Scientist: How does a small helical binder cover exposed hydrophobic side chains while accommodating the hydroxyls, backbone groups and charges around them? That is the problem at this site on a nucleotidyltransferase domain protein from Thermaceae.

The target sequence is: MRLDELRTTLESHRPELEALGLKGLYVFGSVARGEAKVGSDIDFVVELEHYTLKSFVGLKLLLESWLGSPVDLATFQSLKPALRQAIQGDLRRVA

The starting minibinder, 87 residues long, is: QNYYKPMTPEEFSEFIDELIEFKEKNDISSPENIKILVELFFILNMIPPEEIEELLKKNPEHKEIYDEVKKIYEEYEKEEEEEEQQQ

Backbone model:
């Protein structure tokens, strides 16, 4: 999925994202680099106003439904230090 | 740019209650659920370790599930390391 298609899809669902308390949603990995293959997972880092199991899992499931691809959600806390440093320049805000 | 936003003690307690419910309703040994539990463990550890220890000391049922999820995380990390070494 191309980054502009991703952004367009997420914008159409803005009310649902706001209802979940989304503060920021960022893509990294192959989609962010424009190298995604068909069937690739979409890797996100998420910032939420309130972290609950329901908000985190709920967002994952909604994103998978809207995007038609597997979604991996992480927080900045869950990124290993080397990965966090490596993606800091490649992280692309999408919502 | 990005701030660590600490979870409040009340949010931590509610999160742990939800983990108990998740365990009751799901097969936590499935690969899909293990991956979810690993991410949830990282969310729980947004609180400093000493604060986590204090909260768990107050509620033994919460300590039990936290320790269980921690074991799942540790097993997942071992398997990931072994797969990386094979690549």

Colleague: The structures and binding effects, however plausible, are all computed rather than measured. At the start, the binder's first helix lies against target Thr52 and Leu53, while its second covers target Tyr51, Phe56 and the stretch around Ser78.

Scientist: How would binding shift if the binder took on L19P and E39H?

Colleague: It is predicted to weaken. Originally, binder Leu19 in the first helix touches target Leu53, while binder Glu39 in the second rests on target Phe56 and Ala74 and hydrogen-bonds to Ser78. The mutant cannot be placed reliably. Proline may disrupt the helix, or histidine may fit poorly where glutamate sits.

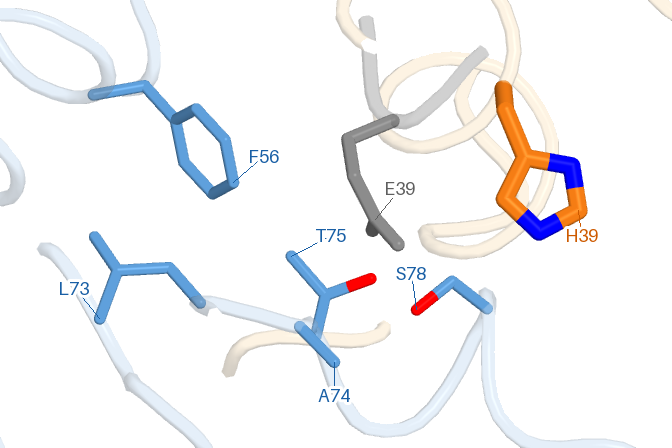
E39H laid onto the earlier pose, with the old side chain gray, the new one orange and target residues, including Phe56, Ala74 and Ser78, blue. Each close-up shows one of several predicted models, with close polar atoms joined by dashes; the text follows the consensus of the predictions, so the two can differ.

Scientist: Suppose someone swapped in E18H and F42L. Would that be an upgrade?

Colleague: No, a predicted downgrade. Binder Glu18 in the first helix hydrogen-bonds to the backbone of target Leu53, and binder Phe42 in the second leans on target Ser78. The new contacts are uncertain, but disturbing that bond or losing the broad phenyl ring could each be costly.

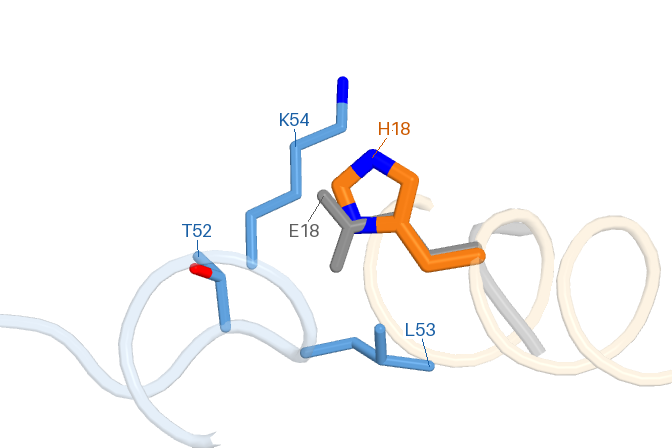
E18H laid onto the earlier pose, beside target Thr52, Leu53 and Lys54.

Scientist: Is N2A bad news for binding?

Colleague: Neither good nor bad, as predicted, so the starting design stays. Neither asparagine nor alanine at this binder loop position holds steadily to the target. Elsewhere, binder Phe42 gains contact with target Gln77, while binder Leu19 and Met46 lose touch with target Leu53 and Tyr51, respectively.

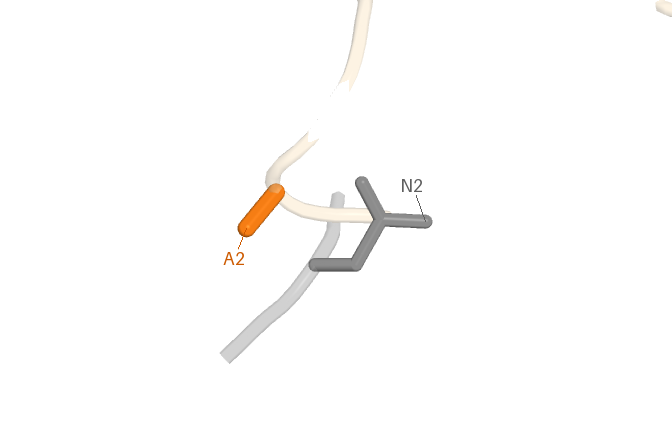
N2A with the old binder laid onto the new pose and no target residue near enough to draw.

Scientist: How would binding shift with L19A alone?

Colleague: It is expected to weaken. Binder Leu19 reaches target Leu53, and the alanine mutant has no dependable pose. A methyl group may be too small to fill that space or support neighboring side chains.

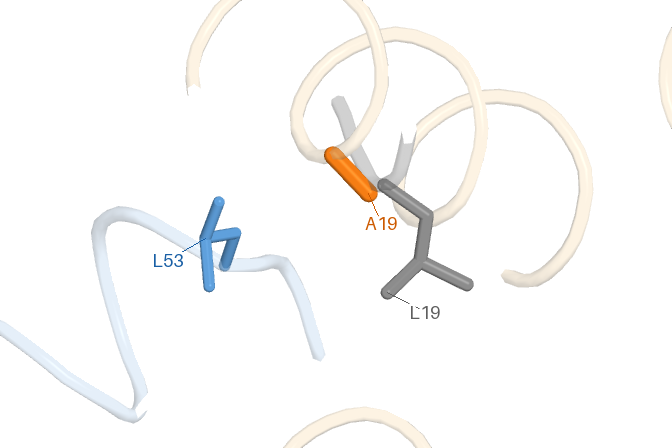
L19A beside target Leu53.

Scientist: Would I43F be an upgrade?

Colleague: No, a computed downgrade. Binder Ile43, in the second helix, nestles against target Tyr51 and Phe56. Phenylalanine is also hydrophobic, but its larger, rigid ring may not fit there. With no trustworthy pose, that remains an inference.

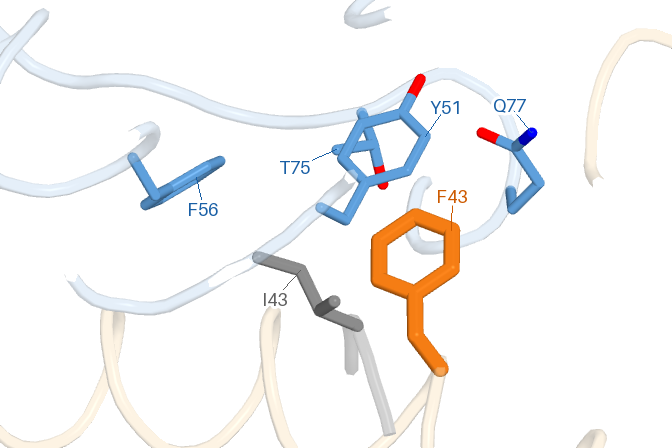
I43F near target Tyr51, Phe56, Thr75 and Gln77.

Scientist: Is E39I bad news?

Colleague: Yes, the prediction is weaker binding, with the mutant's placement uncertain. Isoleucine might still cover target Phe56, but its side chain cannot make binder Glu39's hydrogen bond to target Ser78. The position seems to suit a carbon stem ending in a carboxylate.

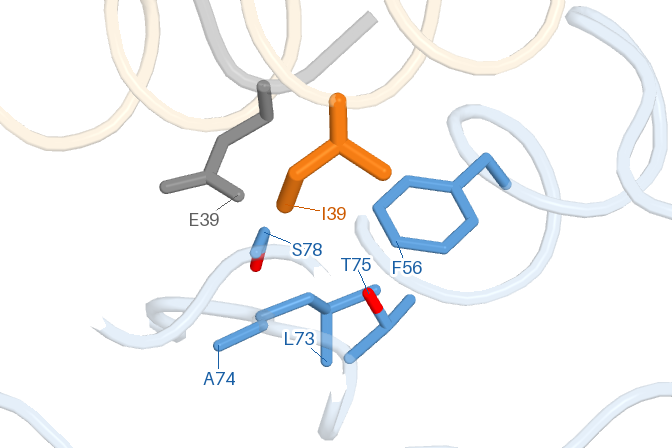
E39I near target Phe56, Ala74, Thr75 and Ser78.

Scientist: How would binding shift if the binder took on L40A?

Colleague: It is predicted to strengthen, making this the best design so far. Binder Leu40 in the second helix presses on target Leu53 and Phe56, whereas alanine only grazes Leu53. Binder Glu18 gains contact with target Thr52, and binder Ile36 with target Val57, though binder Glu80 loses its salt bridge to target Lys80. Removing bulk may let the helices settle more comfortably. Ala40 carries forward.

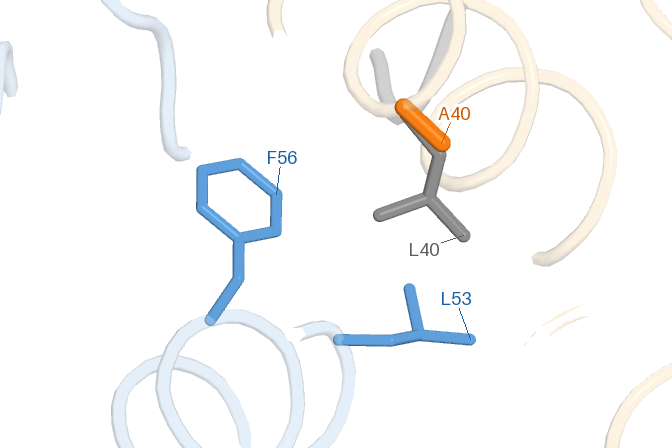
L40A beside target Leu53 and Phe56.

Scientist: Suppose someone added E18T. Would that be an upgrade?

Colleague: No, a large predicted downgrade, with no reliable pose. Binder Glu18 lies along target Thr52 and Leu53 and bonds to the latter's backbone. Threonine is probably too short to do that, and it is less favorable in a helix.

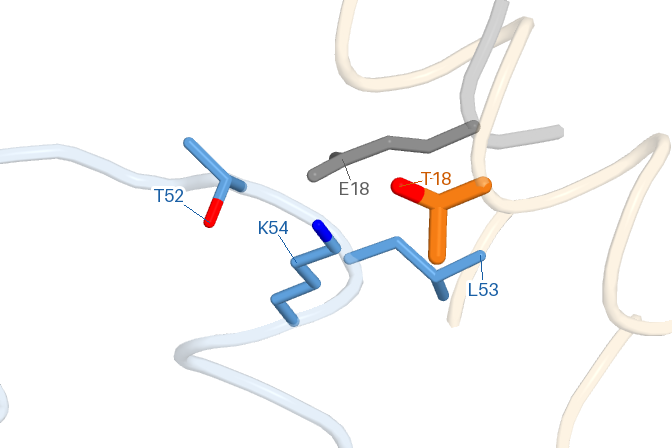
E18T beside target Thr52, Leu53 and Lys54.

Scientist: Are F15M and S29K together bad news?

Colleague: Yes, modelled binding worsens. Binder Phe15 in the first helix spans target Tyr51, Thr52 and Leu53, while binder Ser29 sits in a loop without lasting target contact. Flexible methionine may cover that surface less well than a flat ring, but the pose is uncertain and the lysine could contribute.

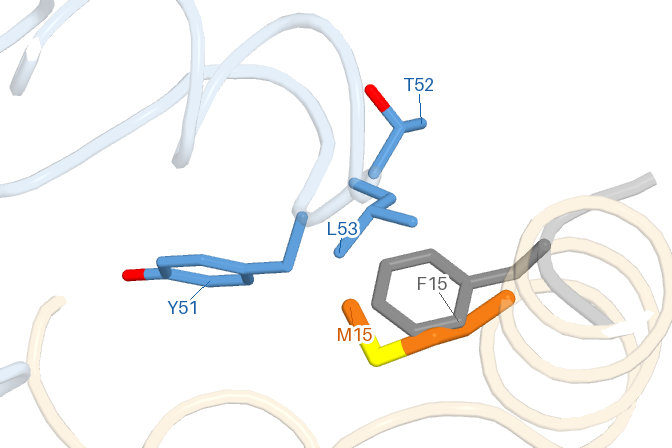
F15M beside target Tyr51, Thr52 and Leu53.

Scientist: What would K23E with F42G do to binding?

Colleague: It is predicted to weaken greatly, leaving no convincing pose. Binder Lys23 in the first helix has no stable target partner, but binder Phe42 rests on target Gln77 and Ser78. Glycine removes that side chain and tends to loosen helices, making it the likelier cause, although the charge reversal may also matter.

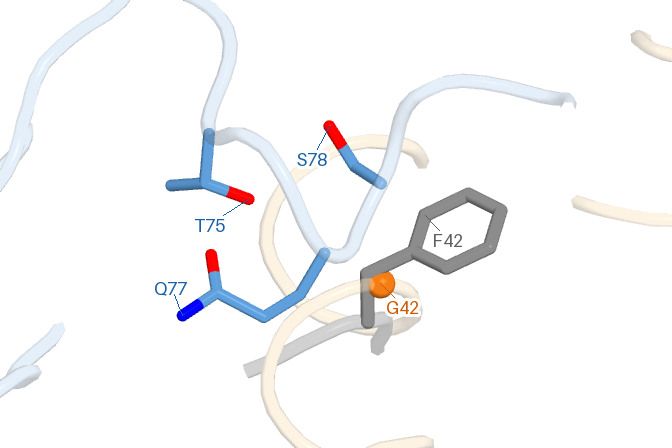
F42G near target Thr75, Gln77 and Ser78.

Scientist: Would swapping in Q1W and I36W be an upgrade?

Colleague: No, a steep computed downgrade. Binder Gln1, at the chain's tip, has no steady hold on the target, while binder Ile36 in the second helix meets target Val57 and Lys60. Tryptophan could crowd that spot, though the mutant's contacts are unresolved and neither replacement appears alone.

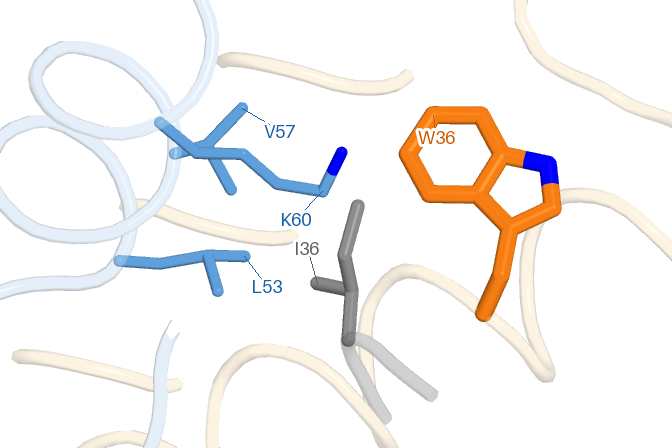
I36W laid onto the earlier pose, near target Leu53, Val57 and Lys60.

Scientist: Is E11Q with F15I bad news?

Colleague: Yes, very bad news for predicted binding, and the pose is doubtful. Binder Glu11 in the first helix hydrogen-bonds to target His50. Glutamine can still form such bonds but lacks the charge, while isoleucine lacks the ring that binder Phe15 spreads over target Tyr51 through Leu53. Both mutants without that ring fare poorly, which suggests it matters without isolating it.

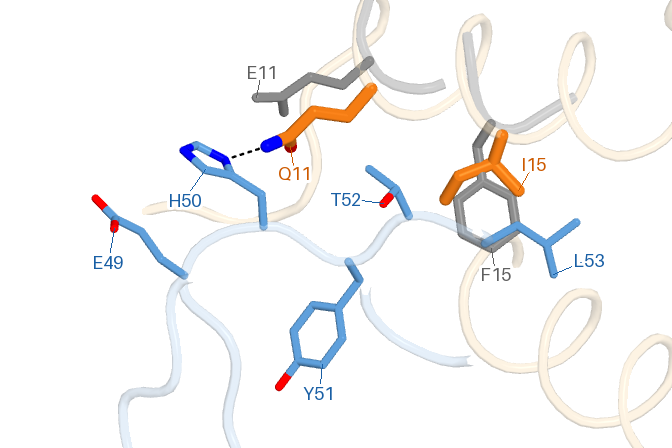
F15I and E11Q near target His50, Tyr51, Thr52 and Leu53.

Scientist: How would binding shift with K5R?

Colleague: It is expected to weaken. Binder Lys5, in a loop, has no persistent target contact, whereas arginine hydrogen-bonds to the backbone of target Glu49. The contacts do not explain the decline.

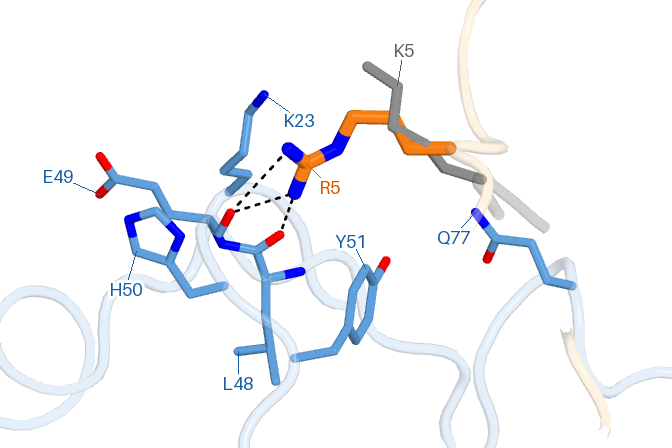
K5R with the old binder laid onto the new pose, near target Glu49, His50 and Tyr51.

Scientist: Suppose someone swapped in Y4E and V69I. An upgrade?

Colleague: No, the prediction is more of a wash, and neither is kept. Binder Tyr4, in a loop, touches target Gln77, and glutamate gives that up. Binder position 69, in the fourth helix, has no steady target contact either way. Binder Ile36 also loses touch with target Lys60, so both lost contacts look dispensable.

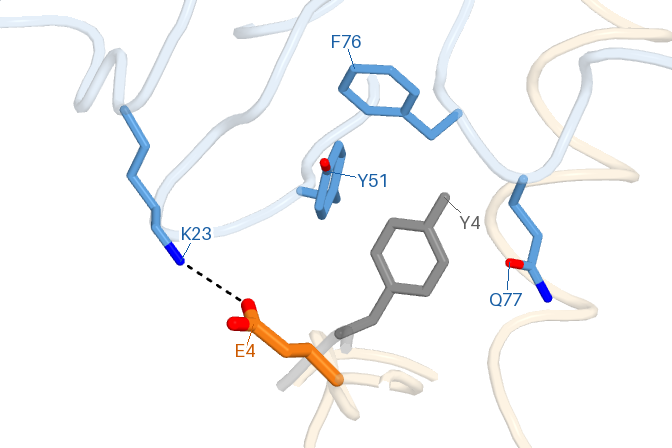
Y4E near target Tyr51, Phe76 and Gln77.

Scientist: Are L19I and Y73V bad news?

Colleague: No, very good news: predicted binding improves greatly, and this becomes the best design so far. Binder Ile19 only brushes target Leu53, where leucine sat against it, and binder position 73 in the fourth helix has no stable target contact before or after. Binder Glu77 now rests against target Lys80, while binder Ile36 loses target Lys60. These changes hardly explain so large a gain. Better packing within the binder is possible, from either replacement or both.

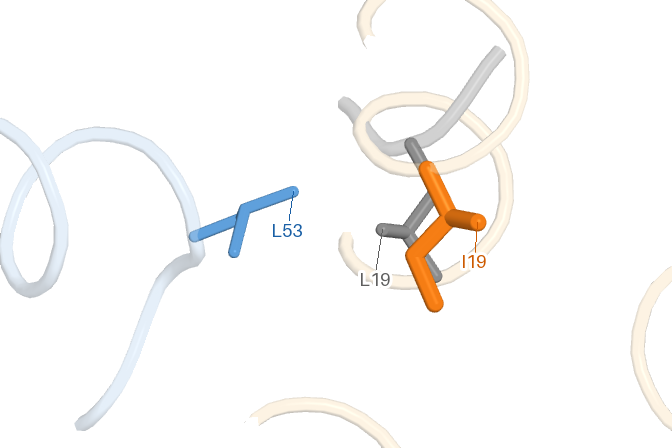
L19I beside target Leu53.

Scientist: How would binding shift if that design took on E11S and E61K?

Colleague: It is predicted to strengthen, and both carry forward. Binder Ser11 gives up glutamate's contact with target His50, and binder position 61 in the fourth helix has no lasting target partner either way. However, binder Pro6 now lies against target Tyr51 and forms a backbone-to-backbone hydrogen bond with it. The smaller serine may let that loop approach, or reduced negative charge may help.

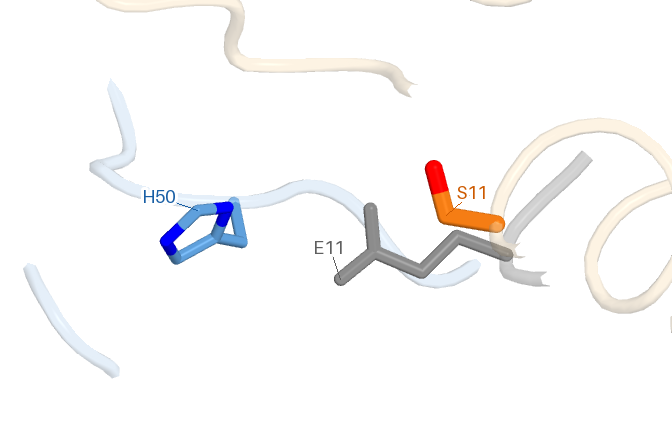
E11S beside target His50.

Scientist: Would I19L with E39L be an upgrade?

Colleague: No, a large predicted downgrade, with no dependable pose. Here binder Glu39 touches target Phe56 and Ala74 and hydrogen-bonds to target Ser78 and Thr75, including the threonine's backbone. Leucine's side chain cannot make those bonds, echoing E39I. But restoring binder Leu19, where isoleucine merely skims target Leu53, also undoes half of a favorable pair, so both may contribute.

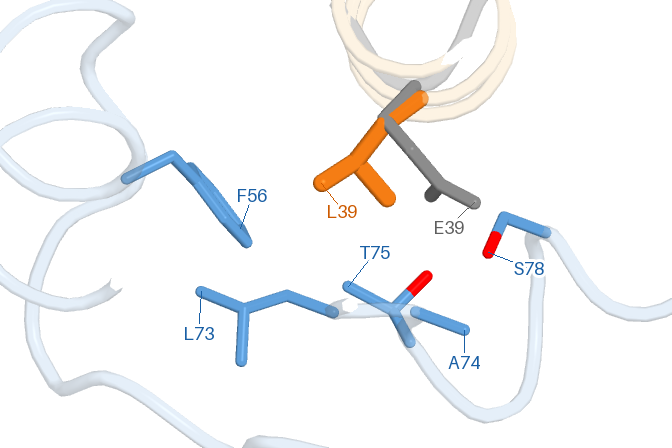
E39L near target Phe56, Ala74, Thr75 and Ser78.

Scientist: Which design is best overall?

Colleague: The one carrying E11S, L19I, L40A, E61K and Y73V, which is predicted to bind far better than the start and has a confidently modelled interface.

Its sequence is: QNYYKPMTPESFSEFIDEIIEFKEKNDISSPENIKILVEAFFILNMIPPEEIEELLKKNPKHKEIYDEVKKIVEEYEKEEEEEEQQQ

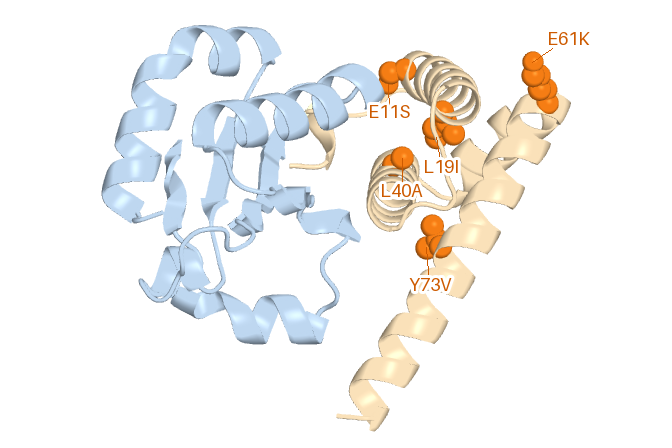
The whole final complex, with the target pale blue, the binder pale orange and side chains that differ from the start as orange spheres.

Scientist: What does this target want from a binder?

Colleague: The predictions favor fitted hydrophobic contacts flanked by two glutamates. Binder Glu18 bonds to the backbone of target Leu53 and Lys54, and binder Glu39 to target Thr75 and Ser78. Binder Ile43 suits target Tyr51 and Phe56. Paired replacements suggest, less firmly, keeping binder Phe15 over target Tyr51 through Leu53, binder Phe42 over target Gln77 and Ser78, and binder Ile36 against target Val57.

Within the binder, they also favor a small Ala40, Ile19 together with Val73, and Ser11 together with Lys61, which comes with Pro6 meeting the target's backbone. They argue against shortening Glu18, making Glu39 purely hydrophobic, trimming position 19 to alanine, or putting large rings at 43 and probably 36. An added contact is no guarantee of better predicted binding, and a smaller side chain can be the better fit.